# Designing a minibinder against a bacterial RrF2 family transcriptional regulator

Target sequence: MRLSTRGRYGMRVLLELALNYGKGPISVKEISKKQGLSKGYVEHIIVALQKAGIVKTIRGKEGGCSLAREPAKISVAEALNVLEGPLSPVECIEDIRLCRRVKVCAVRDVWVGLKTTIENFLRSITLADLVKIHREKIGSEQILMYYI

Starting binder: GLDRDARRLTRALRRAKRQIKRARRRGETRKAEYLADWYEVFMYALQDFKKAIKKGDRKDARWSLDQAEAALRQLQ

In silico complex, binder last:
């Protein structure tokens, strides 16, 4: 299993939106600069997230992007499913036609169990949890730099 | 200048597309996925760069050029 740049960078875009939630919309340009991603790539990601109902866009000079729901109500599982599609350790889990032994393959049952475990873990983490982790890391680094 | 960089990067994008097609024909699925992944990042950065050149926005052009070159390094 491999997370693509779309998944990894998409989560960084979502973190930025979650950090700004409740402070008004944030522009694609600002997200681009803060995350070090091209504006076109950020727009591409935003379109996918908007279609899925995770992000909303606001028109006008004072417009931009925001999460469509509270960060606490958006799981990492939901976000990654939009950005990556289903996460699977092996192809035969997602397409039964790829494994002619699906009914008798004990090893496939292990991979299904792994997939379920990954999905359950990602469902337990929200964008609000990511914001909390981010702020704790920034706070720790700032405290360290202060005392050094 | 910037127009020369845009032409160079456009040729690099075409080469990357050919590399993806070659990898797919050879059954190199993981290589093809890696290349296609970074190709998309590169393509959007190059598009931003070309737009910035047309607008005469030199700061935006340099930013976008840096993004495009970073993505291109992943394709090489």
């Amino acid at each position: 299993m491999r997370l693509s740049t779309r998944g990894r960078y998409g989560m960084r875009v979502l973190l930025e939106l979650a950090l700004n939630y409740g402070k008004g919309p944030i522009s694609v340009k600002e997200i681009s600069k803060k995350q070090g991603l091209s504006k076109g790539y950020v727009e591409h990601i935003i379109v996918a997230l908007q279609k899925a109902g995770i992000v909303k866009t606001i028109r006008g000079k004072e417009g931009g992007c925001s999460l469509a729901r509270e960060p606490a109500k958006i799981s990492v599982a939901e976000a990654l499913n939009v950005l990556e599609g289903p996460l699977s350790p092996v192809e035969c889990i997602e397409d039964i036609r790829l494994c002619r032994r699906v009914k008798v393959c004990a090893v496939r049952d292990v991979w299904v169990g792994l997939k379920t475990t990954i999905e359950n873990f990602l469902r337990s983490i929200t964008l609000a949890d990511l914001v909390k982790i981010h702020r704790e890391k920034i706070g720790s680094e700032q405290i360290l730099m202060y005392y050094i | 200048g910037l127009d020369r960089d845009a032409r160079r990067l456009t040729r690099a994008l075409r080469r990357a597309k050919r590399q993806i097609k070659r990898a797919r024909r050879r059954g190199e699925t993981r290589k093809a996925e890696y290349l296609a992944d970074w190709y998309e990042v590169f393509m959007y950065a190059l598009q931003d760069f070309k737009k910035a050149i047309k607008k005469g926005d030199r700061k935006d052009a340099r930013w976008s050029l840096d993004q495009a070159e970073a993505a291109l390094r992943q394709l090489q």

All structures and binding outcomes here are computed predictions rather than measurements.

## Along binder helices 2 and 3

What does Asp48→Tyr/Gln67→Lys do, given that binder Asp48 hydrogen-bonds to the backbone of target Lys39 and Gly40, while Gln67 grazes target Gly36, Leu37 and Ser38? The design ranks far lower than the start, which stays the running best until something outranks it. Lys67 gains a bond to target Gly36, but Tyr48 only rests against its neighbors. Losing the aspartate's hydrogen bonds is the likely cost.

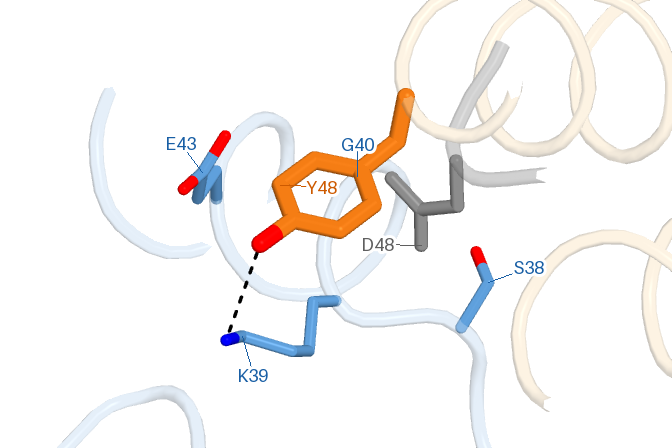
Asp48→Tyr beside target Lys39 and Gly40, with the old side chain gray, the new one orange and target residues blue. These views use one predicted model apiece and draw its polar contacts as dashes; some don't hold up in repeat predictions, and the text doesn't count them.

Binder Trp38 lies against target Thr5 and Tyr9, so how does Trp38→Ser/Gln67→Ser fare? It ranks lower. Neither serine keeps a stable contact, probably because both are too short.

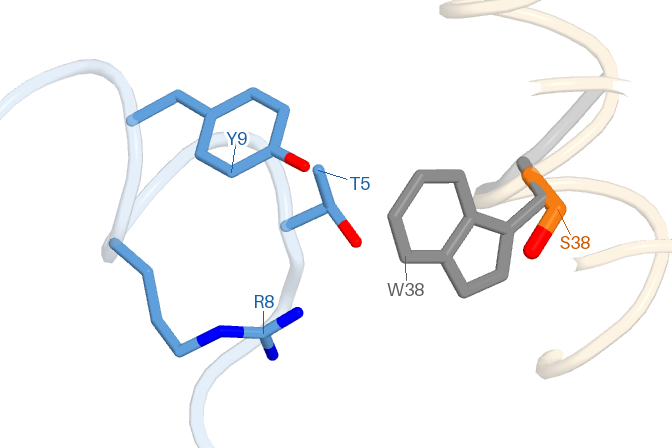
Trp38→Ser near target Thr5, Arg8 and Tyr9.

What about Asp37→Met/Gln67→His, where Asp37 forms a salt bridge with target Arg2 and hydrogen-bonds to target Thr5? This also ranks lower. His67 bonds to the backbone of target Gly36, but Met37 gives up the salt bridge and side-chain hydrogen bonding, which may outweigh that gain.

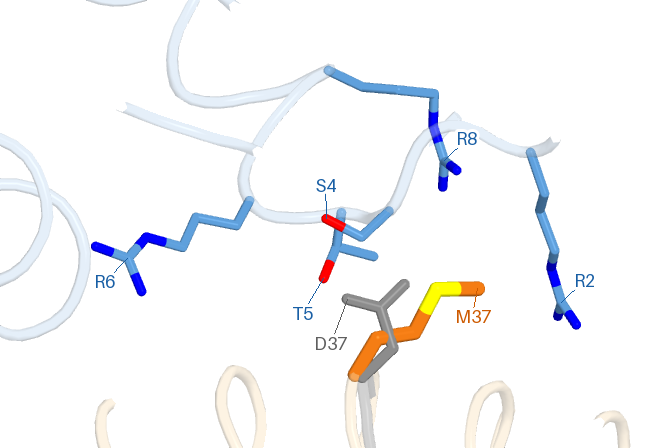
Asp37→Met near target Arg2, Ser4 and Thr5.

How does Lys59→Glu/Gln67→Lys compare, changing a residue with no stable target contact and the lightly touching glutamine? It ranks higher, and both mutations enter the running best. Lys67 settles against target Gly36 and Ser38, while Glu59 stays off the interface. The added packing plausibly helps, though neither mutation is tested alone.

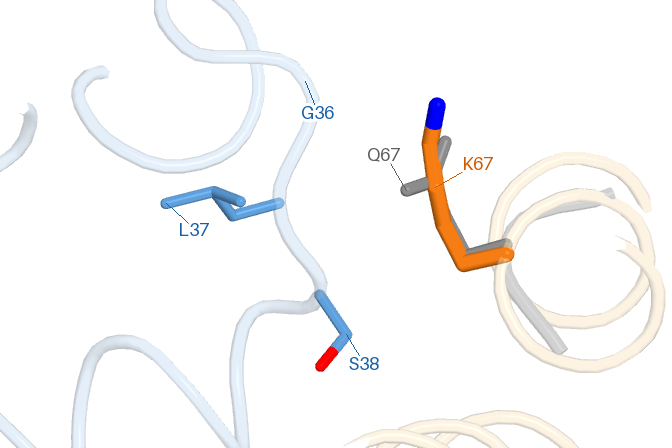
Gln67→Lys beside target Gly36, Leu37 and Ser38.

Binder Trp63 now touches target Lys33 and Gly36, and Gln19 in helix 1 has no target partner; what follows from Gln19→Arg/Trp63→Tyr? The rank is about the same, and neither mutation is kept. Tyr63 hydrogen-bonds to the backbone of target Ser32 and Leu37, perhaps an even trade for the tryptophan's packing.

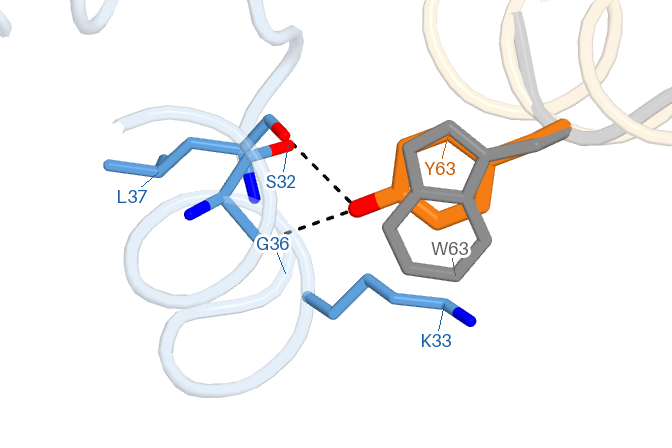
Trp63→Tyr among target Ser32, Lys33, Gly36 and Leu37.

## The middle of helix 2 and its neighbors

Binder Val41 nestles among target Thr5, Tyr9 and Tyr41. What happens when it changes alongside the backbone-binding Asp48 and the newly placed Lys67, in Val41→Thr/Asp48→Tyr/Lys67→Leu? The design ranks far lower. No reliable bound arrangement emerges, so contacts cannot explain the result, although replacing Asp48 is again a suspect.

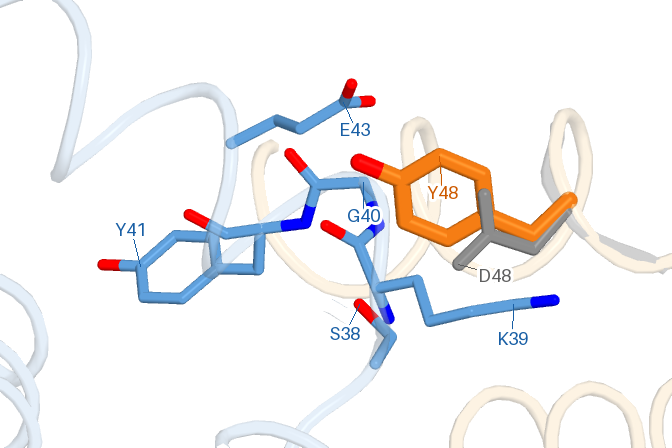
Asp48→Tyr, overlaid on the earlier design's pose, near target Lys39 and Gly40.

And Asp37→Glu/Val41→Thr/Tyr44→Gln, where binder Tyr44 lies against target Gly40, Tyr41 and His44 and hydrogen-bonds to that histidine? It too ranks far lower, with the binder's placement uncertain. Making both central positions more polar may weaken their packing.

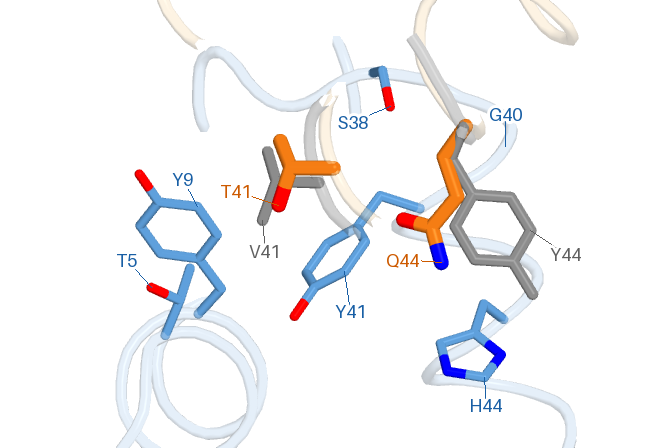
Tyr44→Gln/Val41→Thr, overlaid on the earlier design's pose, near target Tyr9, Tyr41 and His44.

What comes of Asp37→Gly/Val41→Tyr, which shrinks one neighbor of target Thr5 and enlarges another? The rank hardly moves, and the running best stands. Gly37 only brushes target Thr5, while the new tyrosine meets target Tyr9 and Tyr41 and bonds to the backbone of target Ser38. A gain may be offsetting a loss.

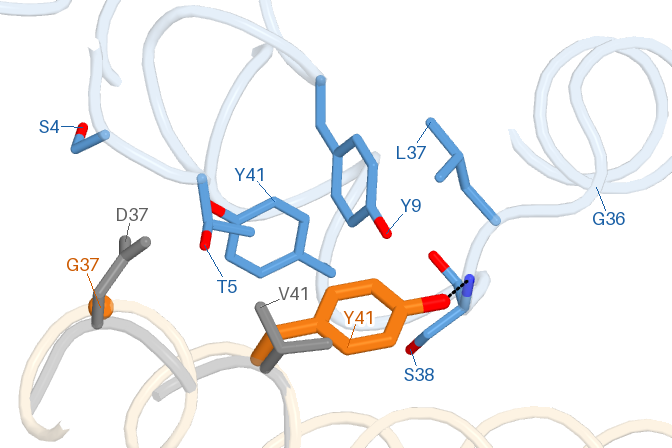
Val41→Tyr/Asp37→Gly near target Thr5, Tyr9, Ser38 and Tyr41.

Binder Tyr34 skims target Arg2, and Asp48 still holds the target backbone; how does Tyr34→Ala/Asp48→His do? It ranks far lower. Ala34 remains marginal, and His48 touches target Lys39 and Gly40 without hydrogen bonds. A compact carboxylate readily accepts bonds from backbone NH groups, which probably explains why aspartate suits this spot.

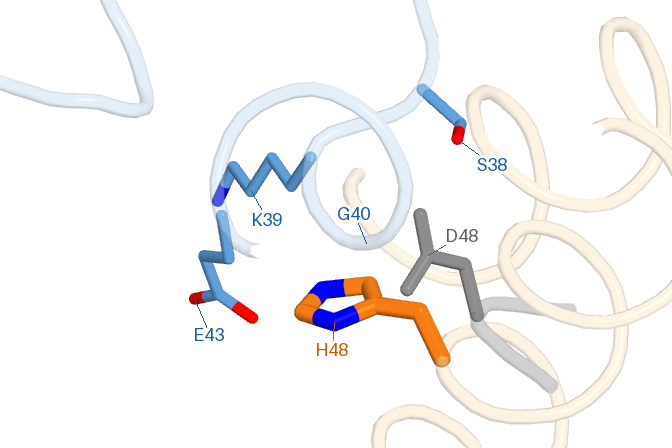
Asp48→His beside target Ser38, Lys39 and Gly40.

What if the central valine changes with two residues off the interface, in Val41→Met/Asp66→Glu/Gln74→Lys? This design ranks higher and becomes the running best, carrying all three forward. Met41 keeps the valine's partners, and binder Trp63 gains hydrogen bonds to target Ser32 and the Leu37 backbone. Flexible methionine may fill the space better, but its share cannot be separated.

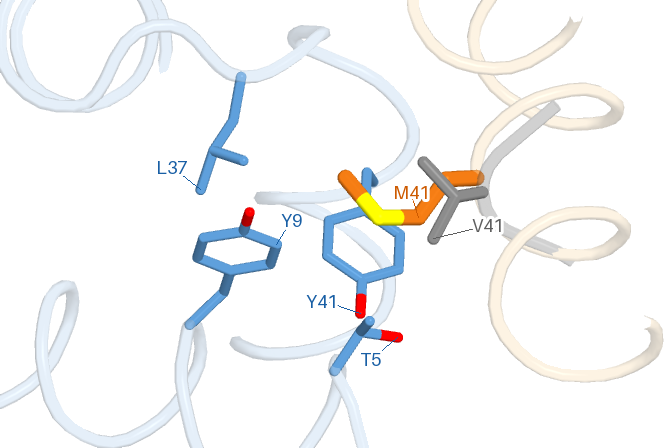
Val41→Met among target Thr5, Tyr9 and Tyr41.

## Facing target Ser32 to His44

Binder Trp63 and Lys67 cover much of the target from Ser32 to Ser38, so where does Trp63→Gln/Lys67→Met land? Far lower than the running best. Met67 preserves the lysine's packing, whereas Gln63 loses hold of the target, suggesting that the missing aromatic ring matters most.

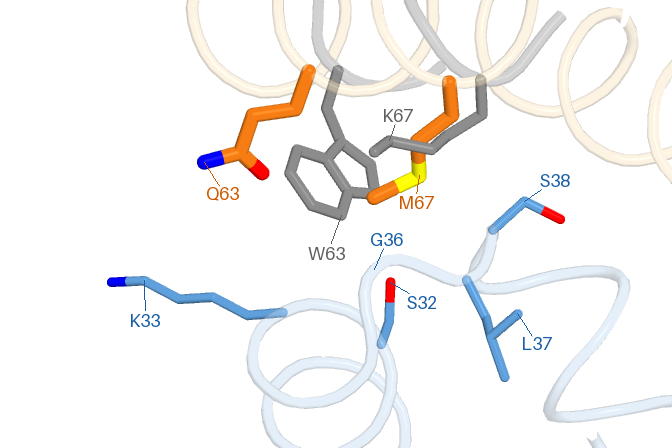
Lys67→Met/Trp63→Gln near target Ser32, Lys33, Gly36 and Leu37.

How does Met41→Phe/Tyr44→Phe fare, altering two residues that touch target Tyr41? It ranks far lower. Phe41 trades target Thr5 for Leu37, and Phe44 keeps its packing but cannot hydrogen-bond to target His44. Either change could contribute; the rigid ring at 41 may also disturb nearby contacts.

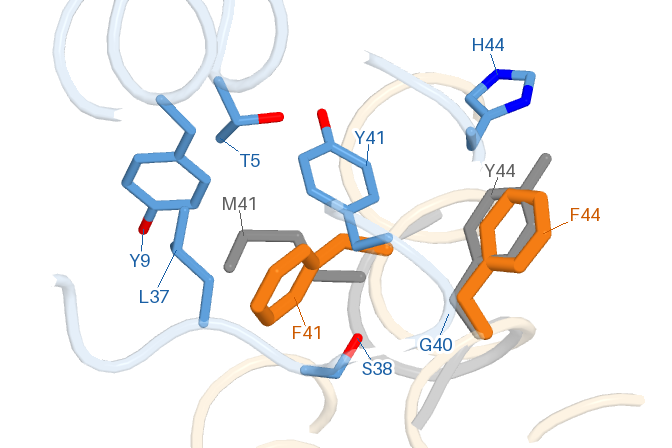
Tyr44→Phe/Met41→Phe near target Tyr9, Leu37, Tyr41 and His44.

What of Met41→Val/Tyr44→Pro/Ala45→His, which changes the same pair plus an alanine grazing target Ser38? The rank is far lower, and there is no dependable complex to inspect. Proline removes the aromatic ring and tends to break helices, a plausible cause.

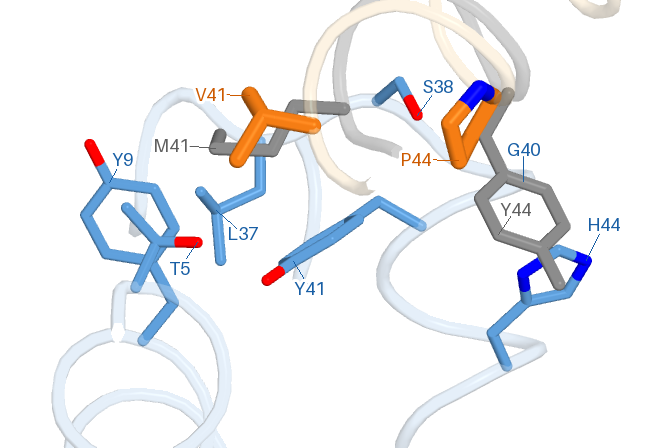
Met41→Val/Tyr44→Pro near target Tyr9, Gly40, Tyr41 and His44.

With Met41 left in place, what does Tyr44→Pro/Ala45→Arg do at that surface? Again the design ranks far lower and cannot be placed with confidence. Proline is the shared suspect, though both designs also put a bulky residue at binder position 45.

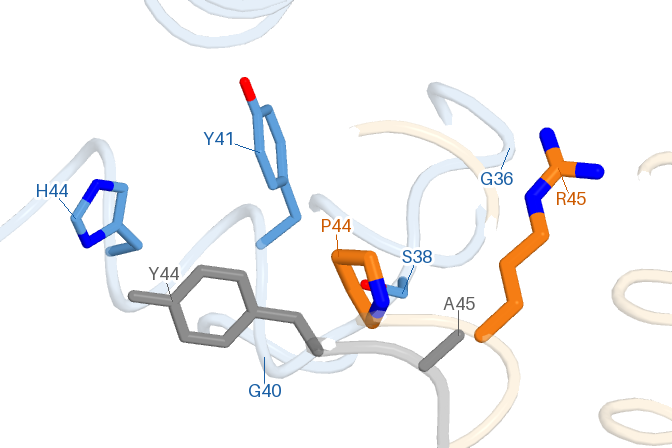
Tyr44→Pro/Ala45→Arg near target Ser38, Gly40 and His44.

## Between the target's N terminus and its Lys39 helix

Binder Glu33 skims target Arg2, Glu40 touches target Tyr41 and bonds to target His44, and Asp60 pairs with target Lys39. What does Glu33→Tyr/Glu40→Ser/Asp60→Trp bring? A lower rank. Ser40 scarcely reaches its partners, and Trp60 replaces a salt bridge with packing. Binder Asp37 also loses its bridge to target Arg2, so weaker polar pairing may be responsible.

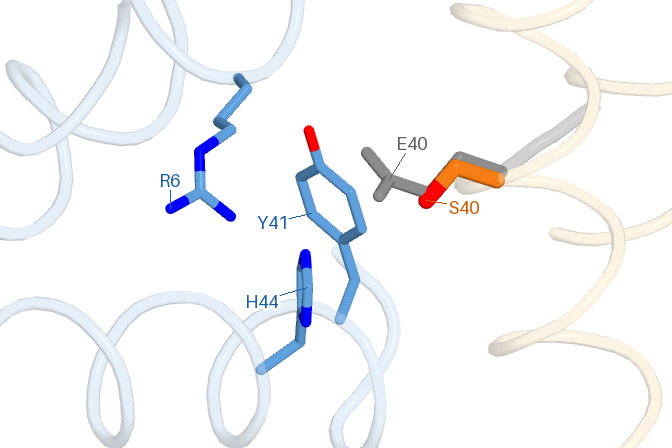
Glu40→Ser near target Tyr41 and His44.

How about Met41→Val/Tyr44→Gln/Asp48→Asn, changing the central packing pair and the aspartate at the target backbone? It ranks far lower. Without a trustworthy pose the cause stays open, though it echoes earlier designs lacking Asp48 or the ring at 44.

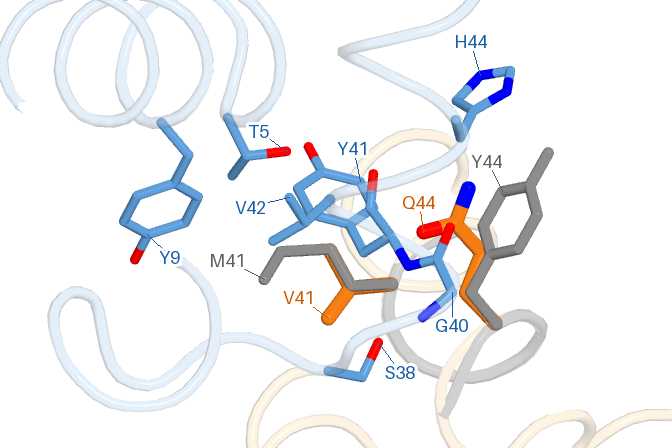
Tyr44→Gln/Met41→Val, overlaid on the earlier design's pose, near target Tyr9, Tyr41 and His44.

What happens when Asp37→Gln/Glu40→Phe replaces the acids facing target Arg2 and His44? The design ranks lower. Gln37 stays on target Ser4 and Thr5 without the salt bridge, and Phe40 finds no lasting contact. Binder Arg30 also comes close to target Arg2, possibly adding repulsion.

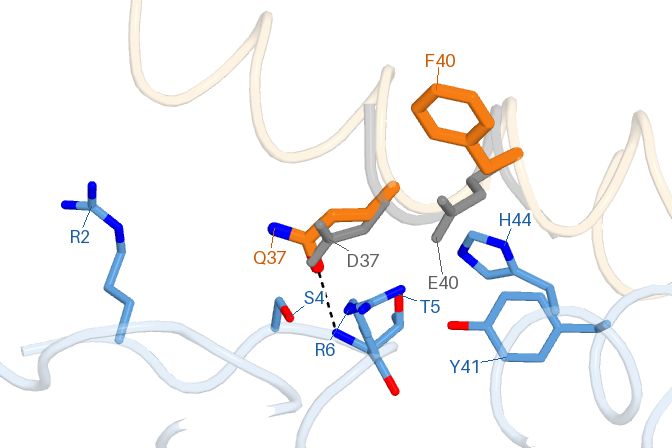
Asp37→Gln/Glu40→Phe near target Arg2, Thr5 and His44.

And Glu33→Lys/Tyr44→Phe, reversing a charge near target Arg2 and removing the hydroxyl bonded to target His44? It ranks about level with the running best and is not kept. Lys33 pairs with target Glu91, binder Asp37 loses its salt bridge, and Phe44 retains the ring's packing. The hydroxyl thus seems dispensable, which points to Phe41 in the earlier double-phenylalanine design.

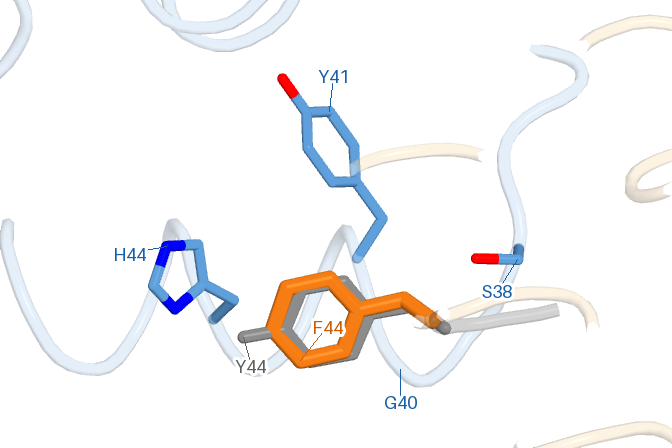
Tyr44→Phe beside target Gly40, Tyr41 and His44.

Binder Trp38 still lies against target Thr5 and Tyr9, while Phe49 has no stable target contact; what does Trp38→Tyr/Phe49→Leu do? It ranks higher, and both mutations are kept. Tyr38 stays on target Thr5 and exchanges the Tyr9 contact for a hydrogen bond to target Arg8. That bond may explain the gain, though Leu49 could act within the binder.

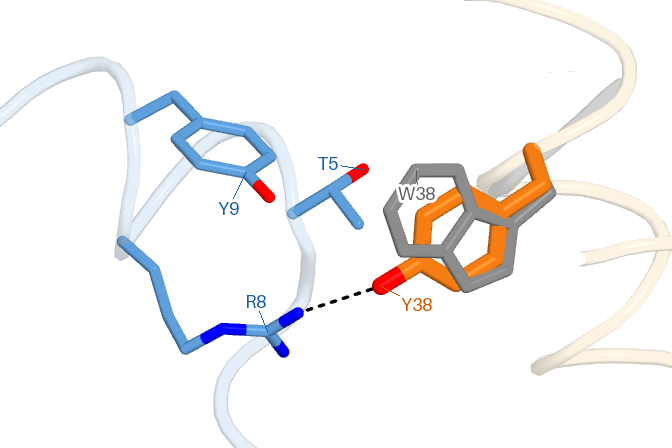
Trp38→Tyr near target Thr5, Arg8 and Tyr9.

## The whole interface

The best design overall carries Trp38→Tyr/Val41→Met/Phe49→Leu/Lys59→Glu/Asp66→Glu/Gln67→Lys/Gln74→Lys. It ranks far higher than the start, and its interface is predicted with confidence.

Final binder: GLDRDARRLTRALRRAKRQIKRARRRGETRKAEYLADYYEMFMYALQDLKKAIKKGDREDARWSLEKAEAALRKLQ

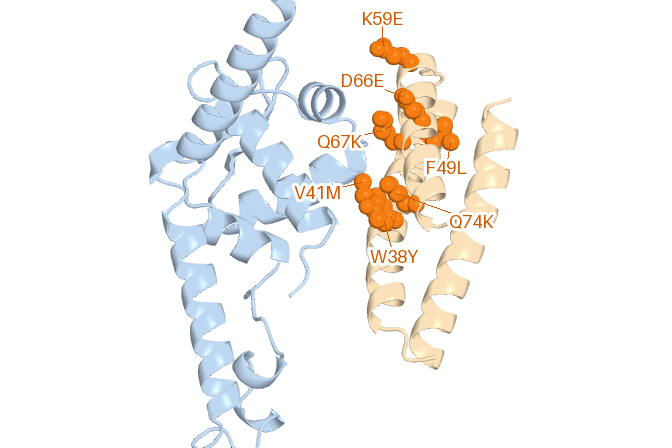
The final complex, with the target pale blue, the binder pale orange and side chains that differ from the start as orange spheres.

On binder helix 2, the predictions favor methionine at 41 among target Thr5, Tyr9 and Tyr41, an aromatic ring at 44 over target Gly40 and His44, and tyrosine at 38 reaching target Arg8. They also favor acids around this core: above all Asp48 at the backbone of target Lys39 and Gly40, with Asp37 near target Arg2 and Glu40 at target His44. On helix 3, they favor Asp60 opposite target Lys39, an aromatic residue at 63, and lysine at 67 along the target's Gly36 to Ser38 loop.

They disfavor replacing Asp48, putting proline or glutamine at 44 or threonine at 41, and removing the rings at 38 or 63. Because every design combines mutations, these preferences for individual positions remain inferences.